# Mutations in a minibinder directed at CqsS

The starting design was a helical minibinder of 67 residues, modelled against a sequence from the CAI-1 autoinducer sensor kinase/phosphatase CqsS.

Target sequence: MENRKKKILVFDDEKTILDVFTIIFAENGYEVEISETSHDILERVESFQPDLILMDNWIPNIGGIQALKLLRKKEEYKNIPVIYISANSDISALAKKAEADDFIAKPFDLVALENLVGKFLCKN

Starting design: QEDIDRIVRILERVKDDSDEELMEIKRILKQFKERRRKRSGDDDEDDELIEAFEALLEVLEEIIEEN

Predicted complex (target, then binder):
């Protein structure tokens, strides 16, 4: 059944704009959960079972790179696609260091973000 | 209704957000309205989400002008 609602877990502390994106993604049929903290990534992934993770580089606590290292060490979670997020001009280098599957720069462009999410969630 | 509840929480927070964050939110909302209008054509009478986003945009513009 490929019609299951896809789940997006977002690690980012800019909650206001992410609430806007949550509304928009829900309108497109996605389920979204936001975490403002990064040290609890394994518990959140186990609980929510996301199909895609968006990870901000500056997420509080241990940060995006360390959070993804924890995630990738677990065999059951290591293949979850990850989009890395940063406002820094070096986003490509940061995404490579984090071993993310792709990246997007802040400030977000709505169309670009929706296309990138679809790249990972609409594949069969 | 979940969308409206989130908009209320957004309204409570935007007073404390920086102008740059508010401008980003404004831009995203305008992009969404433009895309939805093009996809739906002239479908504005049954679109409570668009009306809620328009109200949010007005609030954001007022806050930005006062700063």
């Amino acid at each position: 059944m490929e019609n299951r609602k896809k789940k997006i877990l977002v690690f980012d502390d800019e909650k206001t704009i992410l609430d806007v994106f949550t509304i928009i993604f829900a309108e497109n049929g996605y389920e979204v959960e936001i975490s403002e903290t990064s040290h609890d990534i394994l518990e959140r992934v186990e609980s929510f079972q996301p199909d895609l993770i968006l990870m901000d580089n500056w997420i509080p606590n241990i940060g995006g790179i360390q959070a993804l290292k924890l995630l990738r060490k677990k065999e059951e979670y290591k293949n979850i696609p990850v989009i890395y997020i940063s406002a820094n001009s070096d986003i490509s280098a940061l995404a490579k260091k984090a071993e993310a599957d792709d990246f997007i720069a802040k400030p977000f462009d709505l169309v670009a973000l929706e296309n990138l999410v679809g790249k990972f969630l609409c594949k069969n | 209704q979940e969308d409206i509840d989130r908009i209320v929480r957004i309204l409570e927070r935007v007073k404390d957000d920086s102008d740059e964050e508010l401008m980003e939110i404004k831009r995203i909302l305008k992009q969404f309205k433009e895309r939805r209008r093009k996809r739906s054509g002239d479908d504005d009478e049954d679109d409570e989400l668009i009306e809620a986003f328009e109200a949010l945009l007005e609030v954001l513009e007022e806050i930005i002008e006062e700063n």

All structures and binding outcomes described here were predicted computationally, not measured.

Binder helix 1 lay against target Asp19 and Ile23. Helix 2 placed Ile28 among hydrophobic target residues, including Phe108 and Leu110, while its Arg35 and Arg36 paired with target Glu114 and Glu27, respectively. Helix 3 touched the target around Ile23. Each step mutated the current lead, the best design up to that point.

## Step 1: R27Y+R35K

In the model, R27Y+R35K appeared to leave the binder worse at binding, and the starting design was kept. Binder Tyr27 rested against target Phe108 without the backbone hydrogen bond that arginine had made. Binder Lys35 preserved the salt bridge to target Glu114, so position 27 was a plausible, though unisolated, cause.

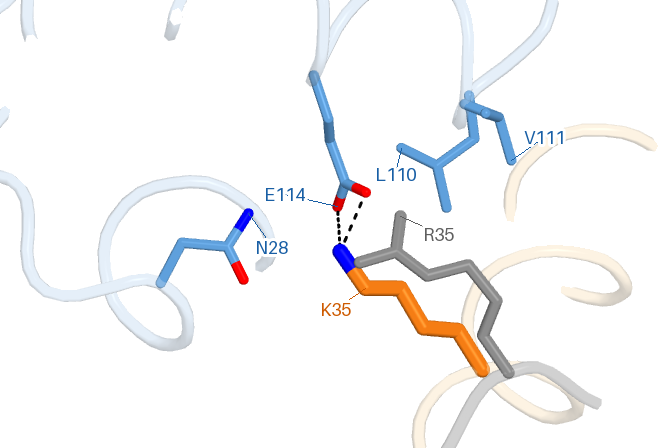
R35K beside target Asn28, Leu110, Val111 and Glu114, with the old side chain gray, the new one orange and target residues blue. Only one of the repeated predictions is pictured each time, with dashes for its possible hydrogen bonds; the text counts only contacts that most of the models share.

## Step 2: R6Y+F32E+R35E+R36M

When R6Y+F32E+R35E+R36M was introduced, predicted binding was greatly weakened, and the variant could not be placed reliably. The replaced arginines had paired with target Asp19, Glu114 and Glu27, and binder Phe32 had covered target Ile24. Removing positive charges while adding carboxylates probably suited this acidic surface poorly.

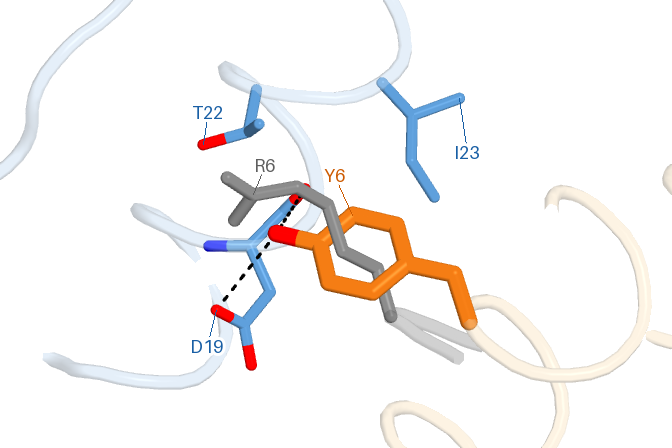
R6Y with target Asp19, Thr22 and Ile23.

## Step 3: D17V+E24T

D17V+E24T was predicted to be beneficial for binding, and the variant became the current lead. Binder Val17 exchanged a hydrogen bond to target Thr16 for packing against Thr16 and Glu14. Binder Thr24 kept the hydrogen bond to the target Phe108 backbone while removing a negative charge near target Glu14. Reduced repulsion may have contributed, although neither mutation was tested alone.

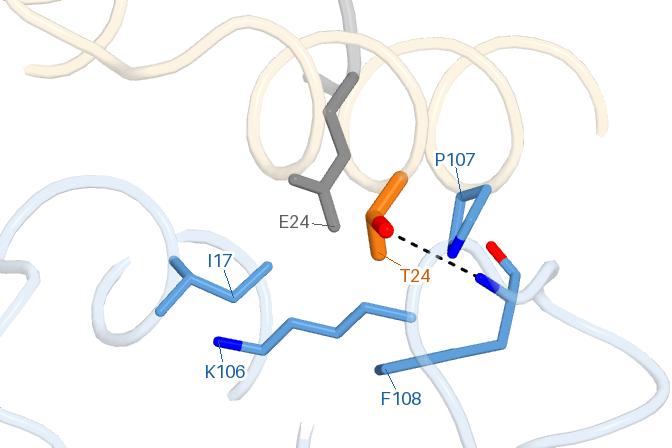
E24T with target Ile17, Lys106, Pro107 and Phe108.

## Step 4: R13K+T24W

Owing to R13K+T24W, the modelled complex weakened, and the pair was discarded. Binder Trp24 added contacts with target Ile17 and Lys106, but binder Lys13 only grazed target Thr16. The salt bridges from binder positions 6, 9 and 13 to target Asp19 all disappeared, which may have outweighed the extra packing.

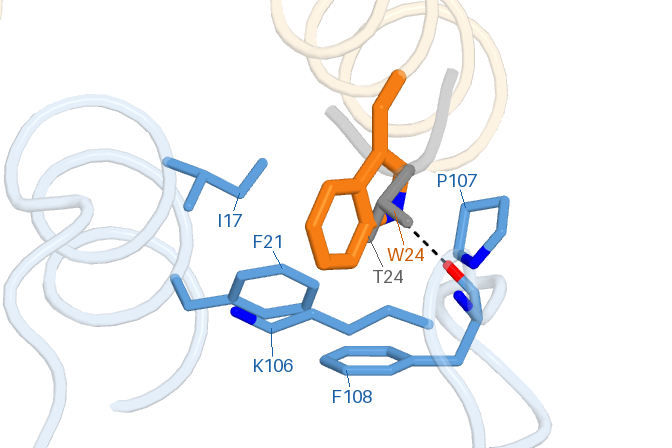
T24W with target Ile17, Phe21, Lys106, Pro107 and Phe108.

## Step 5: R6L+Q31E

Following R6L+Q31E, predicted binding was reduced, so the current lead stood. Binder Leu6 retained packing but gave up the salt bridge to target Asp19. Binder Glu31 lost the hydrogen bonds that glutamine had made to target Asp109 and the backbone of Leu110 and Val111. Unlike an amide, a carboxylate cannot donate a hydrogen bond to aspartate, a possible reason for the decline.

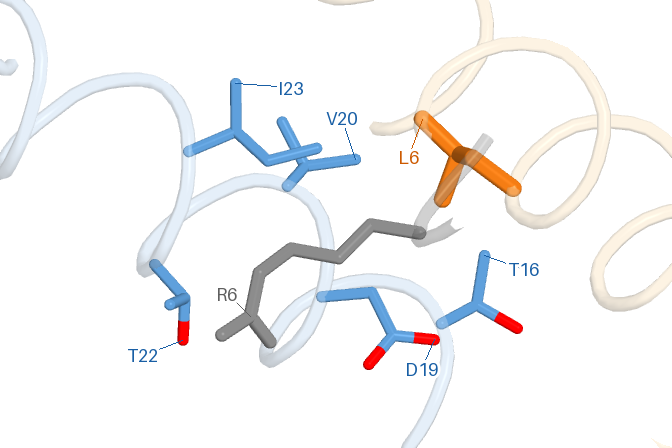
R6L with target Thr16, Asp19, Val20, Thr22 and Ile23.

## Step 6: R9S+V14I+V17I+E20N

In the model, R9S+V14I+V17I+E20N appeared to make binding worse and was not retained. Binder Ser9 lost the salt bridge to target Asp19, whereas the other mutated positions kept their neighbours on the target. That missing charge pair was the most evident candidate for the loss.

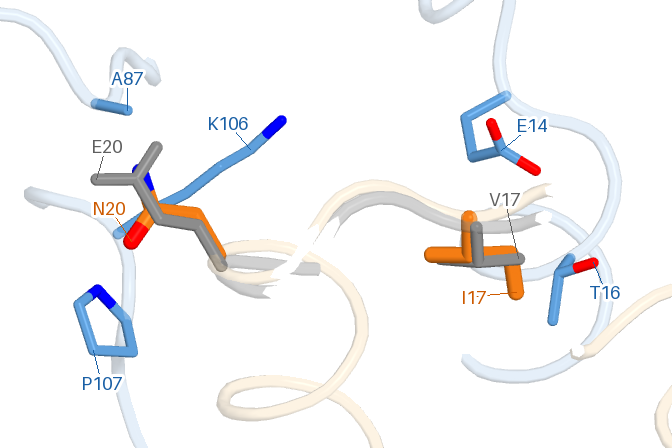
E20N and V17I with target Glu14, Thr16, Ala87, Lys106 and Pro107.

## Step 7: R6Y+I10D+E20K+R35N

When R6Y+I10D+E20K+R35N was introduced, predicted binding fell sharply, leaving no dependable bound arrangement. The mutations removed the arginines at binder positions 6 and 35, partners of target Asp19 and Glu114. They also put a carboxylate where binder Ile10 had touched target Asp19, possibly adding repulsion.

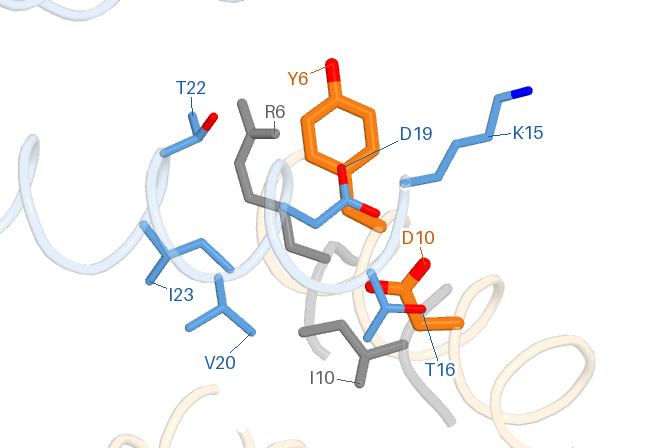
I10D and R6Y with target Thr16, Asp19, Thr22 and Ile23.

## Step 8: E2R+R27Q+I28L+E65A

E2R+R27Q+I28L+E65A was predicted to benefit binding, and all four mutations were carried forward. Binder Gln27 formed a hydrogen bond to the target Phe108 backbone, which Arg27 had no longer been making. Binder Leu28 kept the contacts of isoleucine and also reached target Leu113, suggesting a better fit to the hydrophobic patch. Binder positions 2 and 65 made no persistent contact, although their shift toward positive charge could also have helped.

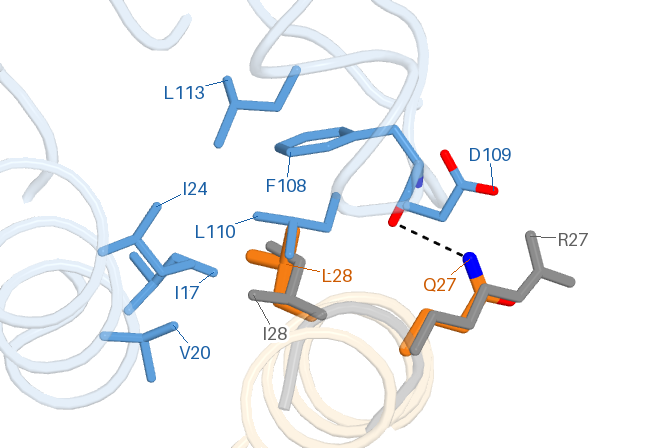
I28L and R27Q with target Val20, Ile24, Phe108, Asp109, Leu110 and Leu113.

## Step 9: E21V+L28M

With E21V+L28M, the modelled complex weakened substantially, and the current lead was kept. Binder Val21 could not maintain the salt bridge to target Lys106. Binder Met28 touched target Phe21 but lost Asp109, Leu110 and Leu113, and the neighbouring binder Gln27 lost its backbone hydrogen bond. Helix 2 thus seemed to loosen at several points.

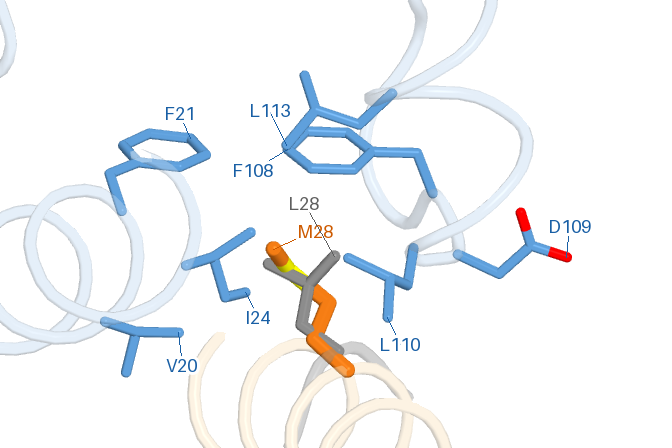
L28M with target Val20, Phe21, Ile24, Phe108, Leu110 and Leu113.

## Step 10: E21R+Q31L+R36L+F53Y

Following E21R+Q31L+R36L+F53Y, predicted binding was greatly reduced, and the binder's position became too uncertain to assign contacts. Binder Glu21 had paired with target Lys106, which arginine might repel. Leucine at binder position 31 could not reproduce the side-chain hydrogen bonds to target Asp109 and the Leu110 backbone, offering another possible explanation.

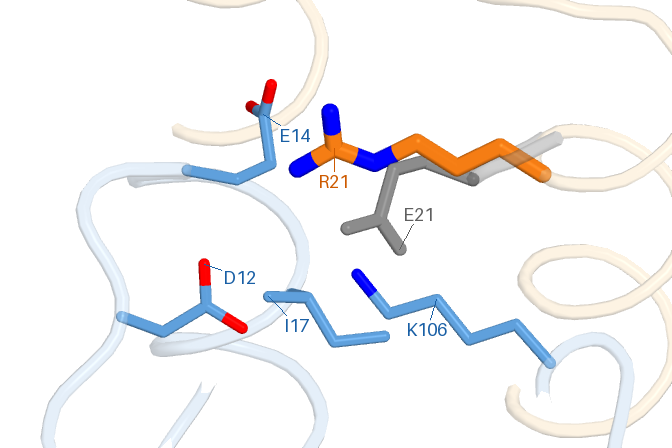
E21R, with the variant superimposed on the earlier design's pose, beside target Asp12, Glu14, Ile17 and Lys106.

## Step 11: R9K+I10Y

In the model, R9K+I10Y appeared to leave the binder far worse at binding and was dropped. Binder Lys9 did not sustain the salt bridge to target Asp19, and binder Tyr10 touched only target Thr16. Binder Arg6 also lost its salt bridge and its packing against target Thr22 and Ile23, suggesting that helix 1 had been displaced.

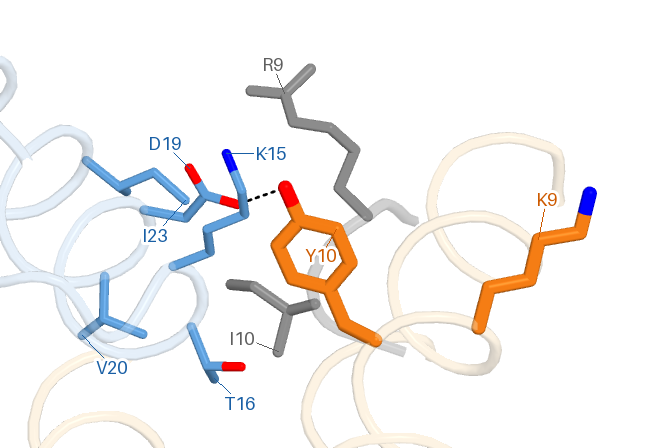
I10Y and R9K with target Lys15, Thr16, Asp19, Val20 and Ile23.

## Step 12: R6K+R35M+R36K

When R6K+R35M+R36K entered the current lead, predicted binding was severely weakened, and no trustworthy placement emerged. The replaced arginines had formed salt bridges to target Asp19, Glu114 and Glu27. The lysines conserved charge whereas methionine did not, but the individual effects could not be separated.

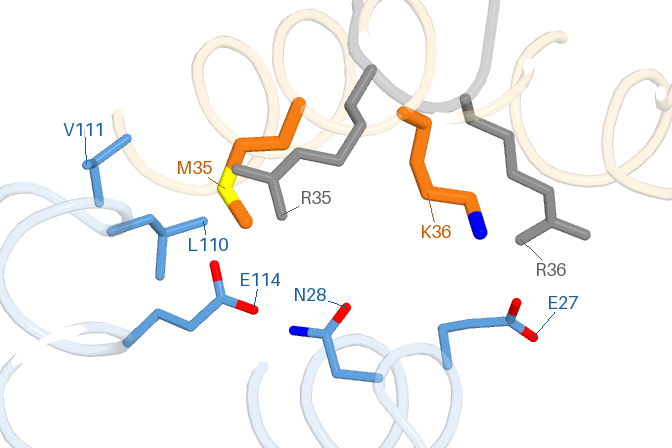
R35M and R36K with target Glu27, Asn28, Leu110, Val111 and Glu114.

## Step 13: E20V+E21D+R36I

E20V+E21D+R36I was computed to be beneficial for binding and gave the new current lead. Binder Glu20 had only brushed target Ala87, whereas valine packed against target Ala87, Lys106 and Pro107, a plausible source of the gain. Binder Asp21 preserved the salt bridge to target Lys106. Binder Ile36 lost the pairing with target Glu27, which was evidently dispensable in this combination.

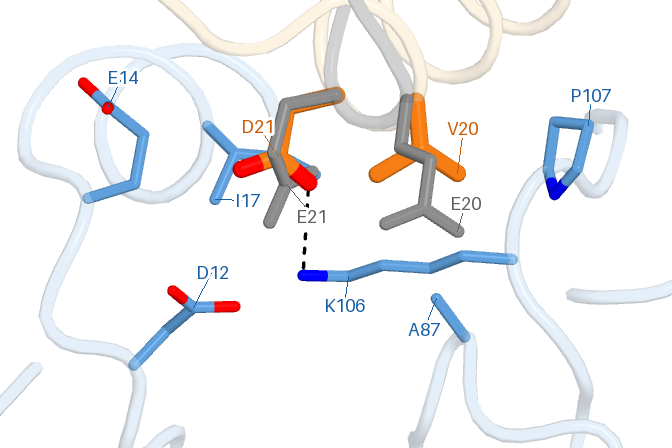
E21D and E20V with target Asp12, Glu14, Ala87, Lys106 and Pro107.

## Step 14: D3F+R13K+L28S

Owing to D3F+R13K+L28S, the predicted complex weakened markedly, and the set was rejected. Binder Ser28 made a hydrogen bond to the target Leu110 backbone but gave up most of leucine's hydrophobic contacts. Binder Lys13 again failed to pair with target Asp19. Binder Phe3 removed a like charge near target Glu27 and reached Ala26, apparently without compensating.

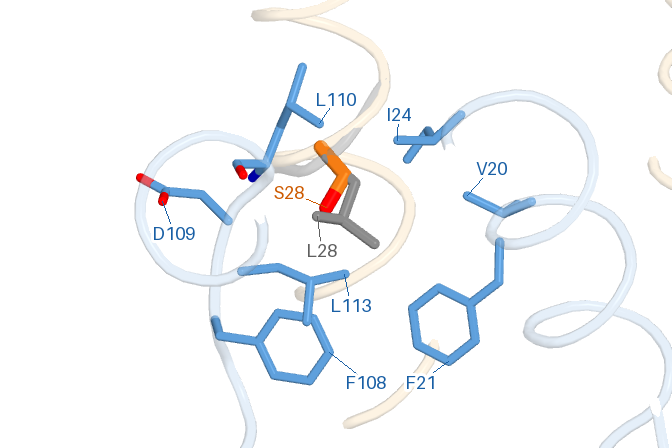
L28S with target Val20, Ile24, Phe108, Leu110 and Leu113.

## Step 15: R6L+I7L

Following R6L+I7L, predicted binding was essentially unaltered, and the current lead was retained. Binder Leu6 packed against target Asp19, Thr22 and Ile23 without a salt bridge, while binder Leu7 met target Ile23 more fully than isoleucine had. Added packing may have offset the lost charge pair, or that pair may have mattered little. This pointed tentatively to Q31E as the liability in step 5.

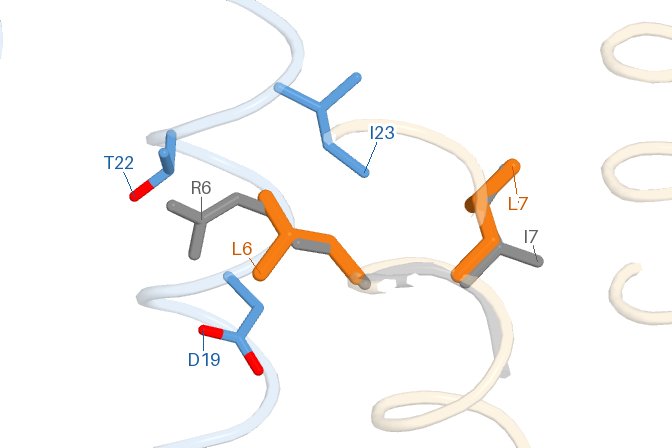
R6L and I7L with target Asp19, Thr22 and Ile23.

## Step 16: I10W+Q27V

In the model, I10W+Q27V appeared to make binding much worse and was not kept. Binder Trp10 gained a hydrogen bond to target Asp19 and contact with Ile23. However, binder Val27 lost the hydrogen bond to the target Phe108 backbone, and binder Leu28 no longer reached target Leu113. Either the added bulk or the missing amide could have disturbed the fit.

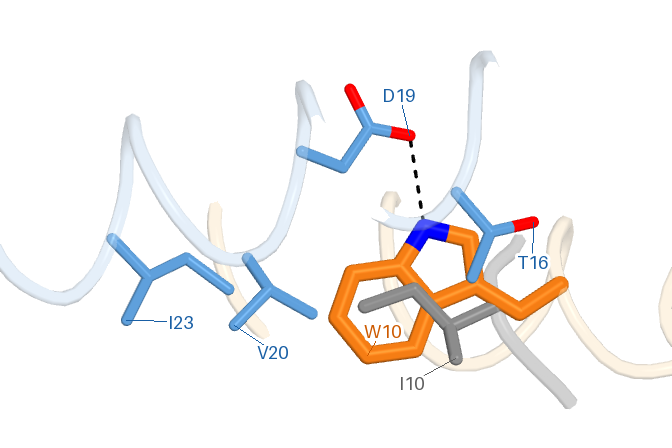
I10W with target Thr16, Asp19, Val20 and Ile23.

## Step 17: Q31A+R35E

Q31A+R35E was predicted to be strongly detrimental relative to the current lead. Neither new side chain kept a stable contact with the target. Binder Ala31 lacked the amide that had bonded to target Asp109 and the adjacent backbone, and binder Glu35 replaced the salt bridge to target Glu114 with a presumably repulsive charge.

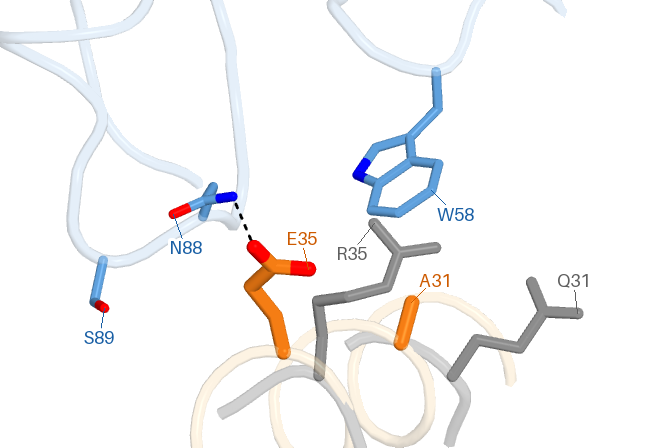
Q31A and R35E, with the old binder superimposed on the new pose, beside target Trp58, Asn88 and Ser89.

## Final design

The best design came from step 13 and carried E2R+D17V+E20V+E21D+E24T+R27Q+I28L+R36I+E65A. It was predicted to bind far better than the starting design, with a confidently modelled interface.

Final sequence: QRDIDRIVRILERVKDVSDVDLMTIKQLLKQFKERIRKRSGDDDEDDELIEAFEALLEVLEEIIAEN

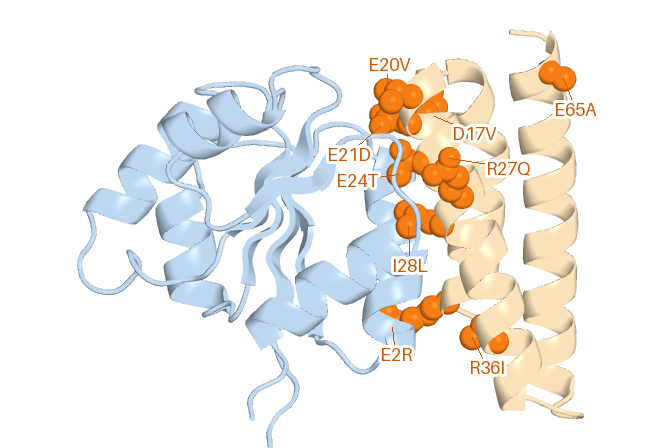
The whole final complex, with the target pale blue, the binder pale orange and side chains that differ from the start shown as orange spheres.

## What the predictions favored

Because mutations were always combined, these preferences remained inferences. The predictions favored leucine at binder position 28, seated against target Val20, Ile24, Phe108, Leu110 and Leu113. Flanking glutamines at binder positions 27 and 31 supplied hydrogen bonds to the target segment from Phe108 to Val111. Compact, uncharged side chains suited binder positions 17, 20 and 24, as valine, valine and threonine.

Around this core, the predictions favored arginines at binder positions 9 and 13 for target Asp19, arginine at binder position 35 for target Glu114, and a carboxylate at binder position 21 for target Lys106. Binder Arg6 and Arg36 were replaceable in some combinations.

On the binder, the predictions argued against serine or methionine at 28, aromatic or acidic residues at 10, tryptophan at 24, and loss of either interface glutamine. Even lysine, despite conserving charge, appeared only in poorer variants when it replaced arginine at 9, 13 or 35.